# Editing a minibinder against a flea thioredoxin

The target is thioredoxin, mitochondrial-like isoform X1, from Ctenocephalides felis, possibly a single domain of it.

Target sequence: MNKMYSSVKKSISFNGFSLFFRQLTTSSKTYGKFRIQSLQDFDAHVRNSKVPVIVDFFATWCNPCKAMTPRLESIIAENEGKVDLAIVDVDENTDLALDYQVGTVPVLLAIKNGKVEHRLVGLQDTESIRKFVGNILHEPSDESKEIILEEESKPLSNAT

Starting binder: DNNEELEREIREEFERLAGNYYYKIYDILLRRGYSEEEADRIAMEIMEKFFKQFRADKLKENQ

Predicted structure:
């Protein structure tokens, strides 16, 4: 697997001057960026991910995709490693594209705990992408819902 | 004239870049149990959407 995914925005720096700029960034934490090459890659980096993953379905012959991917990368970098990026070329992963009902590109999926929570179809501006990414970060987990349900099931602690 | 030649060049470029994607979709749909007619229809529908977008982008590049 290519190690470039761990070095988004932190690639080989210019001596001295680039080190200064890196210290001026708000965080040393990076996000995972994965170019998916198989179903196994997808399972490891998306379905079994510890953090939510934005999945960017694209094609090399898709010009709107070329405009959207850098916008998405920039926004995900703002989130301090709380969300990862998986890039899926539909030509290389046609099975996945069909499995997730991706009938055009670009398409973004927000996947959390292996489940598709949100879908965004077509070229989007930066604001729409930022809202889309923010939504997956702020949704309650199943654990949060379970805690809320326990509070409402007061019969066990009727005496509070 | 020049418009017709441009349209042909755009179509030929799309076919070179994306030409195998139709067959990939078609083959997968057949393996999943779709009829040949349904597999062709779905694959062509997908390719038509991609081509329309590719063509629009190329025409903007030529003004």
């Amino acid at each position: 697997m290519n190690k470039m995914y761990s070095s988004v925005k932190k690639s080989i720096s210019f001596n001295g001057f680039s080190l200064f700029f890196r210290q001026l960034t708000t965080s040393s934490k990076t996000y995972g960026k994965f170019r998916i090459q198989s179903l196994q890659d997808f399972d490891a980096h998306v379905r079994n991910s510890k953090v939510p993953v934005i999945v960017d379905f694209f094609a090399t012959w898709c010009n709107p995709c070329k405009a959207m991917t850098p916008r998405l990368e920039s926004i995900i970098a703002e989130n301090e490693g709380k969300v990862d990026l998986a890039i899926v070329d539909v030509d290389e992963n046609t099975d996945l594209a069909l499995d997730y009902q991706v009938g055009t590109v670009p398409v973004l999926l927000a996947i959390k705990n292996g489940k598709v929570e949100h879908r965004l179809v077509g070229l989007q501006d930066t604001e729409s992408i930022r809202k889309f990414v923010g939504n997956i970060l702020h949704e309650p987990s199943d654990e949060s819902k379970e805690i809320i349900l326990e509070e409402e099931s007061k019969p066990l602690s009727n005496a509070t | 004239d020049n418009n017709e030649e441009l349209e042909r060049e755009i179509r030929e470029e799309f076919e070179r870049l994306a030409g195998n994607y139709y067959y990939k979709i078609y083959d997968i749909l057949l393996r999943r149990g779709y009829s040949e007619e349904e597999a062709d229809r779905i694959a062509m529908e997908i390719m038509e959407k991609f081509f329309k977008q590719f063509r629009a982008d190329k025409l903007k590049e030529n003004q």

Every structure and binding effect described here is a computational prediction, not a measurement.

1. Is the predicted effect of F50Y on affinity positive, negative, or null? Essentially null. Phe50, in the binder's second helix, lies against the target's Trp61, Thr104 and Val105. Tyrosine keeps those contacts and also touches Gly103, but its hydroxyl makes no hydrogen bond to the target, which may be why little changes. The starting design remains the reference, the best design so far, on which each new variant is built.

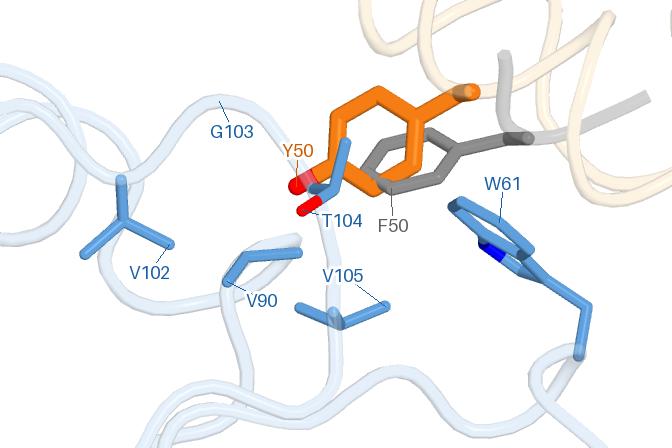
F50Y beside target Trp61 and Val102 to Val105, with the old side chain gray, the new one orange and target residues blue. Each close-up shows one of several predicted models, with close polar atoms joined by dashes; the text goes by what most predictions agree on, which may be fewer bonds.

2. Does Y21K/F54I leave the target bound more firmly than the reference does? No, far less firmly, by prediction. Tyr21, in the first helix, rests on the target's Trp61, Val90, Asp91 and Thr94, while Phe54, in the second, only grazes Trp61. The variant cannot be placed reliably on the target. Burying a charged lysine in a partly nonpolar patch could be costly, though either edit may contribute.

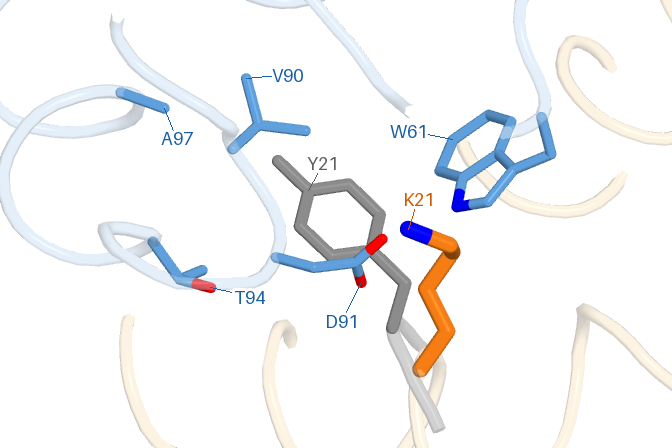
Y21K laid onto the reference pose, near target Trp61, Val90, Asp91 and Thr94.

3. Would the A18L/Q53A variant outcompete the reference for the target? No, it is predicted to lose. Ala18, in the first helix, touches the target's Trp61, and Gln53, in the second, touches Pro64. Leucine might crowd the former, and alanine might fall short of the latter. With no dependable model of the complex, these remain guesses.

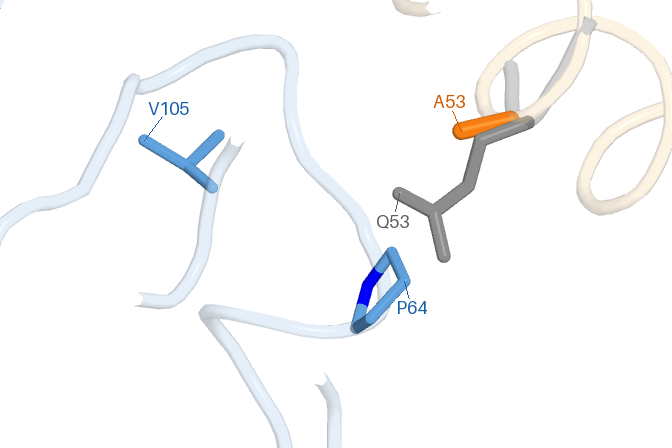
Q53A laid onto the reference pose, near target Pro64 and Val105.

4. Does predicted binding rise after L17I/K24N/F54E? No, it falls steeply. In the first helix, Leu17 contacts the target's Trp61, while Lys24 hydrogen-bonds to the backbone of Asp91 and leans on Thr94. The variant's binding mode is uncertain. Asparagine may lack lysine's reach, isoleucine branches closer to the backbone than leucine, and glutamate puts a charge near Trp61, so there are several possible causes.

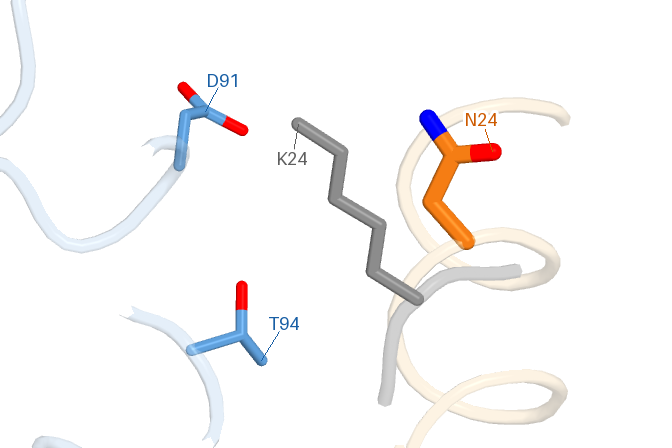
K24N laid onto the reference pose, near target Asp91 and Thr94.

5. Should we expect A18L/Y21I/F50H to be affinity-enhancing, affinity-reducing, or neutral? Strongly affinity-reducing. All the replaced residues touch the target's Trp61, so this round reshapes its surroundings from both helices at once. No trustworthy pose emerges. A smaller, more polar histidine may cover Trp61 and the loop at Thr104 and Val105 poorly, but its effect cannot be separated from the others.

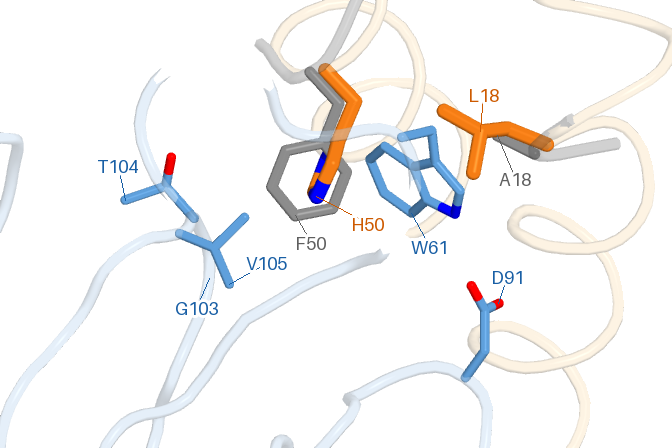
F50H and A18L laid onto the reference pose, near target Trp61, Asp91 and Gly103 to Val105.

6. Is the modelled effect of L17F/K24P/I46L on affinity positive, negative, or null? Very negative. In the reference, Leu17 meets the target's Trp61, Lys24 meets Asp91 and Thr94, and Ile46, in the second helix, meets Gly103. The new contacts cannot be determined. Proline is a natural suspect, since it tends to break helices and cannot supply lysine's hydrogen bond, but it does not arrive alone.

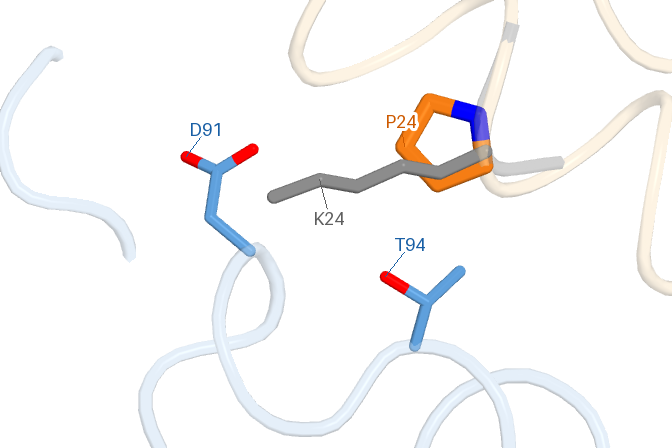
K24P laid onto the reference pose, near target Asp91 and Thr94.

7. What do you think: is I25N/F50Y predicted to hold the target more firmly than the reference? No, much less firmly. Ile25, in the first helix, makes a hydrophobic contact with the target's Leu98, and the variant has no convincing bound arrangement. Because F50Y alone is neutral on this same reference, I25N is the likely cause. A polar amide is presumably a poor partner for leucine.

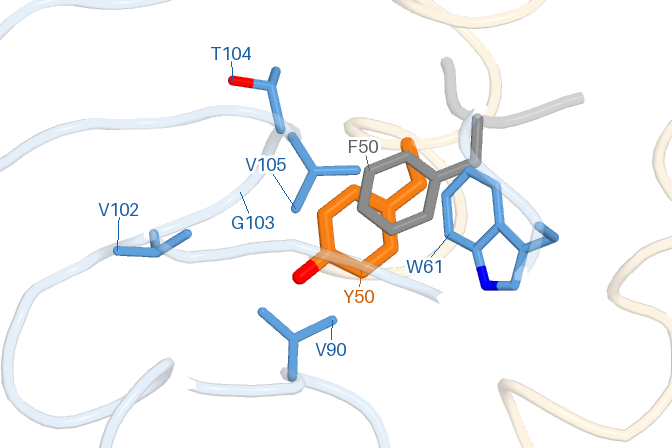
F50Y beside target Trp61, Val90 and Val102 to Val105.

8. Would Y21Q/R32H be expected to outcompete the reference? No, it would probably lose by a wide margin. Arg32, in the first helix, forms a salt bridge with the target's Asp99 and a hydrogen bond to the backbone of Asp95. Histidine is shorter and mostly uncharged, and glutamine offers less nonpolar surface than Tyr21 to the target's Val90. Either loss could matter, and the pose is too uncertain to tell.

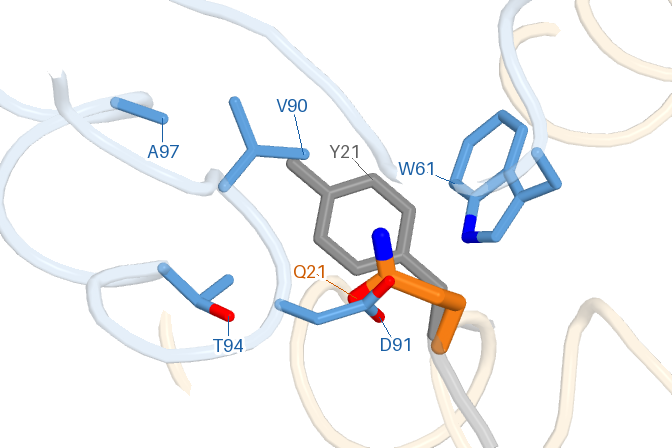
Y21Q laid onto the reference pose, near target Trp61, Val90, Asp91 and Thr94.

9. Does computed binding rise after A18V? No, it stays about flat. Valine touches the target's Trp61 just as alanine does, while the binder's Tyr21 loses its contact with that ring. A little extra bulk seems to be tolerated without adding anything, and the reference keeps alanine.

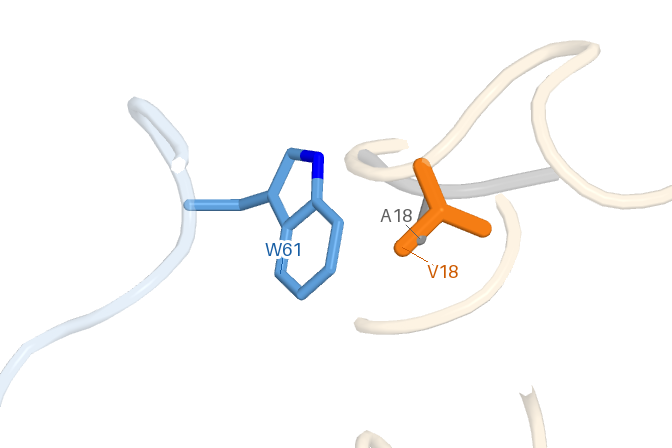
A18V beside target Trp61, with the old binder laid onto the new pose.

10. Would you class A18L as affinity-enhancing, affinity-reducing, or neutral? Affinity-reducing, in the prediction. Leu18 still touches the target's Trp61, and the binder's Phe54 gains contact with that ring as Tyr21 loses it. Valine causes the same Tyr21 loss without a penalty, so that cannot be the whole explanation. Leucine may simply be too large here, which could also account for the decline in round 3.

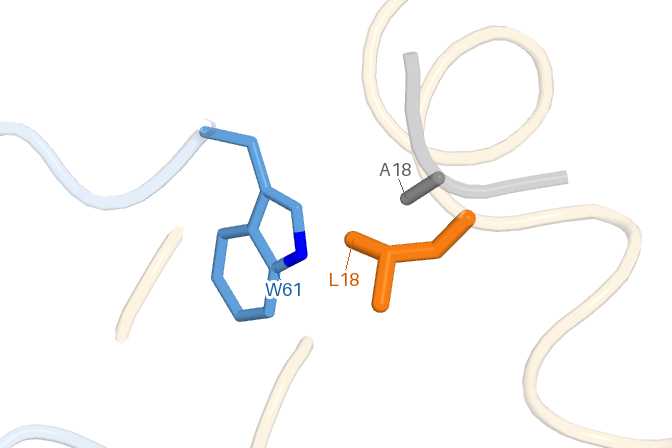
A18L beside target Trp61.

11. Is the predicted effect of Y21L/Q53N on affinity positive, negative, or null? Positive. Leu21 keeps tyrosine's contacts with the target's Val90 and Thr94 but gives up Trp61 and Asp91. Asn53 touches Thr104, where glutamine touched Pro64. A compact hydrophobic residue may sit more comfortably on Val90, or the shorter amide may suit the target's loop, and this round cannot say which. Both edits enter the new reference.

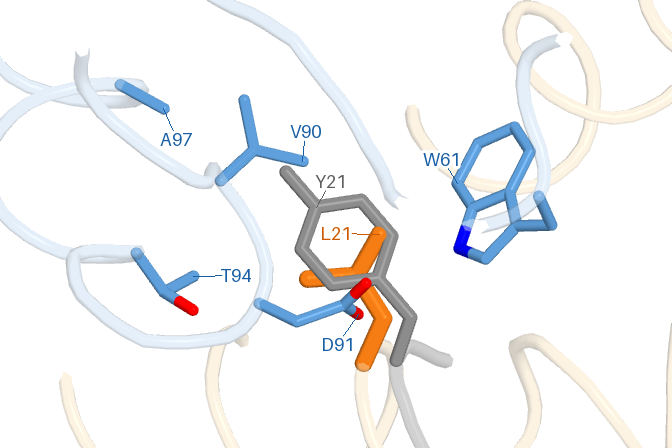
Y21L beside target Trp61, Val90, Asp91 and Thr94.

12. On this reference, does F50Y leave the target bound more firmly? Yes, more firmly, according to the prediction. Tyr50 retains phenylalanine's contacts with the target's Trp61, Gly103, Thr104 and Val105, and adds a hydrogen bond to the backbone of Val102. The binder's Lys24 loses some contact with Asp91. The new bond, absent in round 1, plausibly explains the gain: the edits at 21 and 53 may have brought the hydroxyl within reach. F50Y is carried forward.

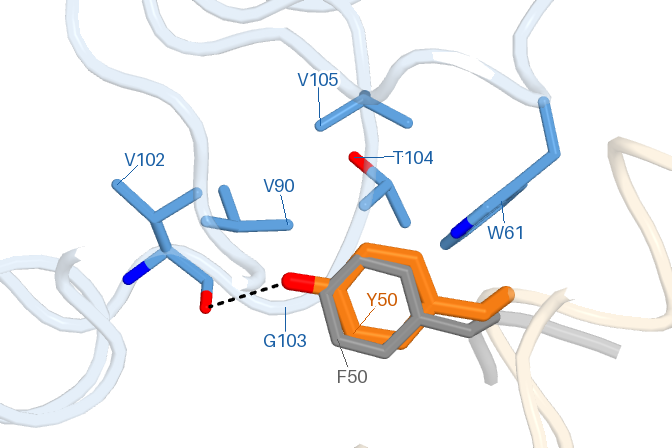
F50Y beside target Trp61, Val90 and Val102 to Val105.

13. Would L17F/A18W/Y50H outcompete the reference for the target? No, it is predicted to lose heavily. Large rings replace Leu17 and Ala18 beside the target's Trp61, while histidine replaces the tyrosine that reaches the backbone of Val102. The complex cannot be modelled with confidence. If leucine is already too big at 18, tryptophan probably is too, although any of the edits could contribute.

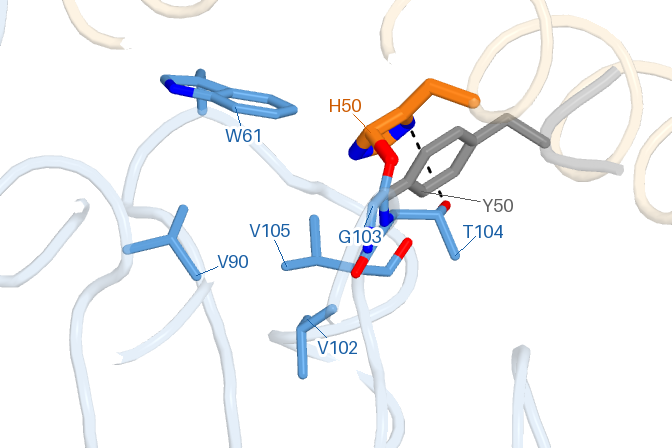
Y50H beside target Trp61, Val90 and Val102 to Val105.

14. Does modelled binding rise after I28V/F51Y/D57E? Yes, it rises. Val28, in the first helix, keeps isoleucine's contacts with the target's Thr94, Asp95 and Leu98. In the second helix, Glu57 touches Pro64 as aspartate did, and position 51 has no lasting target contact before or after. The differences lie elsewhere: Lys24 regains its packing on Asp91, Ile25 reaches Thr94 as Leu21 leaves it, and Arg32 recovers its hydrogen bond to Asp95's backbone. The smaller valine may let the first helix settle closer, but no edit is tested alone. All three join the reference.

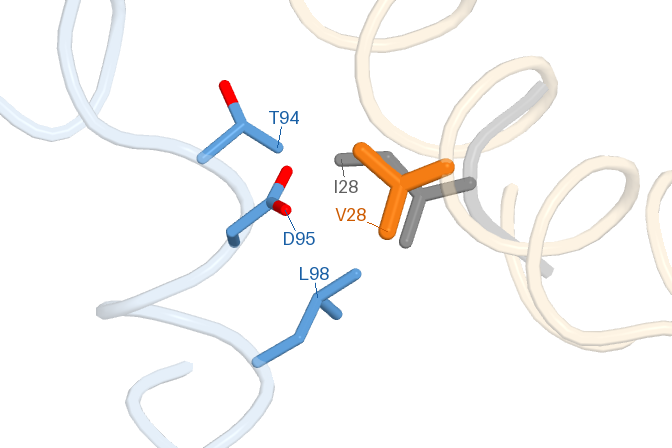
I28V beside target Thr94, Asp95 and Leu98.

15. Is K24Y/E61Y expected to be affinity-enhancing, affinity-reducing, or neutral? Sharply affinity-reducing. Tyr24 still lies against the target's Asp91 and Thr94 but lacks lysine's hydrogen bond to the Asp91 backbone. The binder's Glu61, late in the second helix, hydrogen-bonds to the target's Asn63, whereas tyrosine there makes no stable contact. The lost polar interactions probably explain the drop, in unknown proportions.

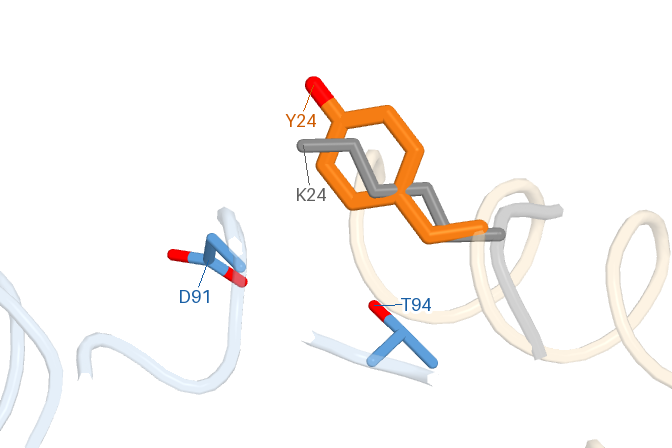
K24Y beside target Asp91 and Thr94.

16. Is the computed effect of L17F/L21Y/E61D on affinity positive, negative, or null? Strongly negative. Leu17 on the target's Trp61 and Leu21 on Val90 both become aromatic, and the binder's Glu61 is shortened, perhaps beyond reach of Asn63. No reliable pose is available to check this. The starting design accommodates Tyr21, while every variant with L17F fares badly, but L17F always comes with other edits, so it remains only a suspect.

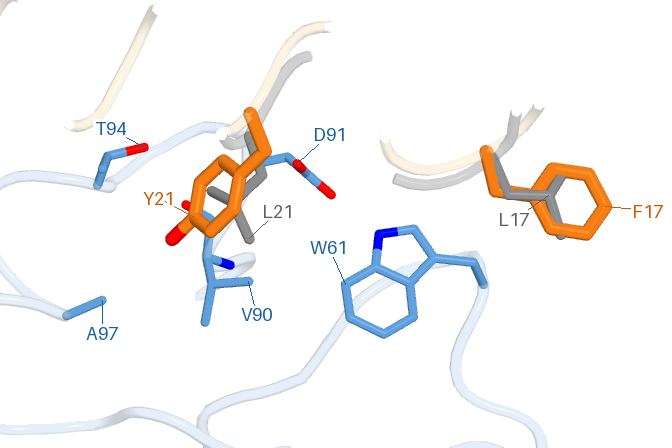
L21Y and L17F laid onto the reference pose, near target Trp61, Val90, Asp91 and Thr94.

17. Is Y50Q predicted to hold the target more firmly than the reference? No, less firmly. Gln50 still touches the target's Trp61 and Thr104 and hydrogen-bonds to the backbone of Gly103, but it loses the packing on Gly103 and Val105 and the bond to Val102. The binder shifts, with Ile46 meeting Gly103 and Asn53 losing its hydrogen bond to Val105's backbone. A flexible amide apparently cannot replace a ring that both fills this space and reaches along the loop.

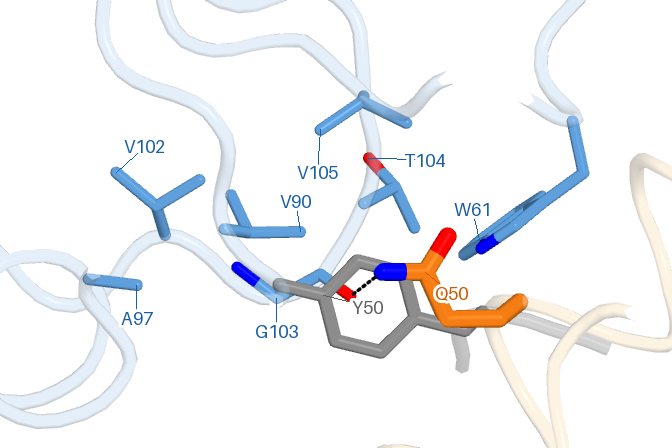
Y50Q beside target Trp61, Val90 and Val102 to Val105.

The best design is the reference from round 14, which carries Y21L/I28V/F50Y/F51Y/Q53N/D57E. It is predicted to bind far better than the starting design, with a confidently modelled interface.

Final binder: DNNEELEREIREEFERLAGNLYYKIYDVLLRRGYSEEEADRIAMEIMEKYYKNFRAEKLKENQ

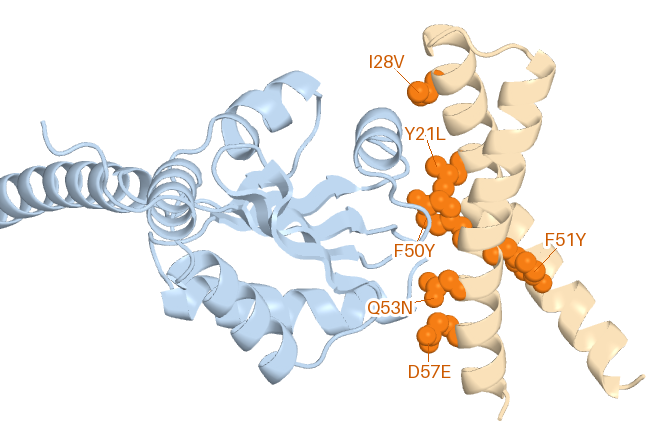
The whole final complex, with the target pale blue, the binder pale orange and the side chains that differ from the start as orange spheres.

What does this target want from a binder? The predictions favor nonpolar cover for its Trp61, supplied by the binder's Phe14, Leu17, a small residue at 18 and an aromatic ring at 50. Tyrosine does best at 50 when its hydroxyl can reach the backbone of the target's Val102, and Asn53 adds a bond to the same loop at Val105. Along the first helix, they favor compact hydrophobic side chains: Leu21 against the target's Val90, and Ile25 and Val28 against Thr94 and Leu98.

Around that core, the favored design places long, charged side chains. Lys24 bonds to the backbone of the target's Asp91, Arg31 and Arg32 form salt bridges with Asp95 and Asp99, Glu57 rests on Pro64, and Glu61 bonds to Asn63.

The predictions argue most directly against leucine at 18, asparagine at 25 and glutamine at 50. On weaker evidence, from combined edits, they also discourage lysine or glutamine at 21, phenylalanine at 17, histidine at 50, and replacing the binder's Lys24, Arg32 or Glu61.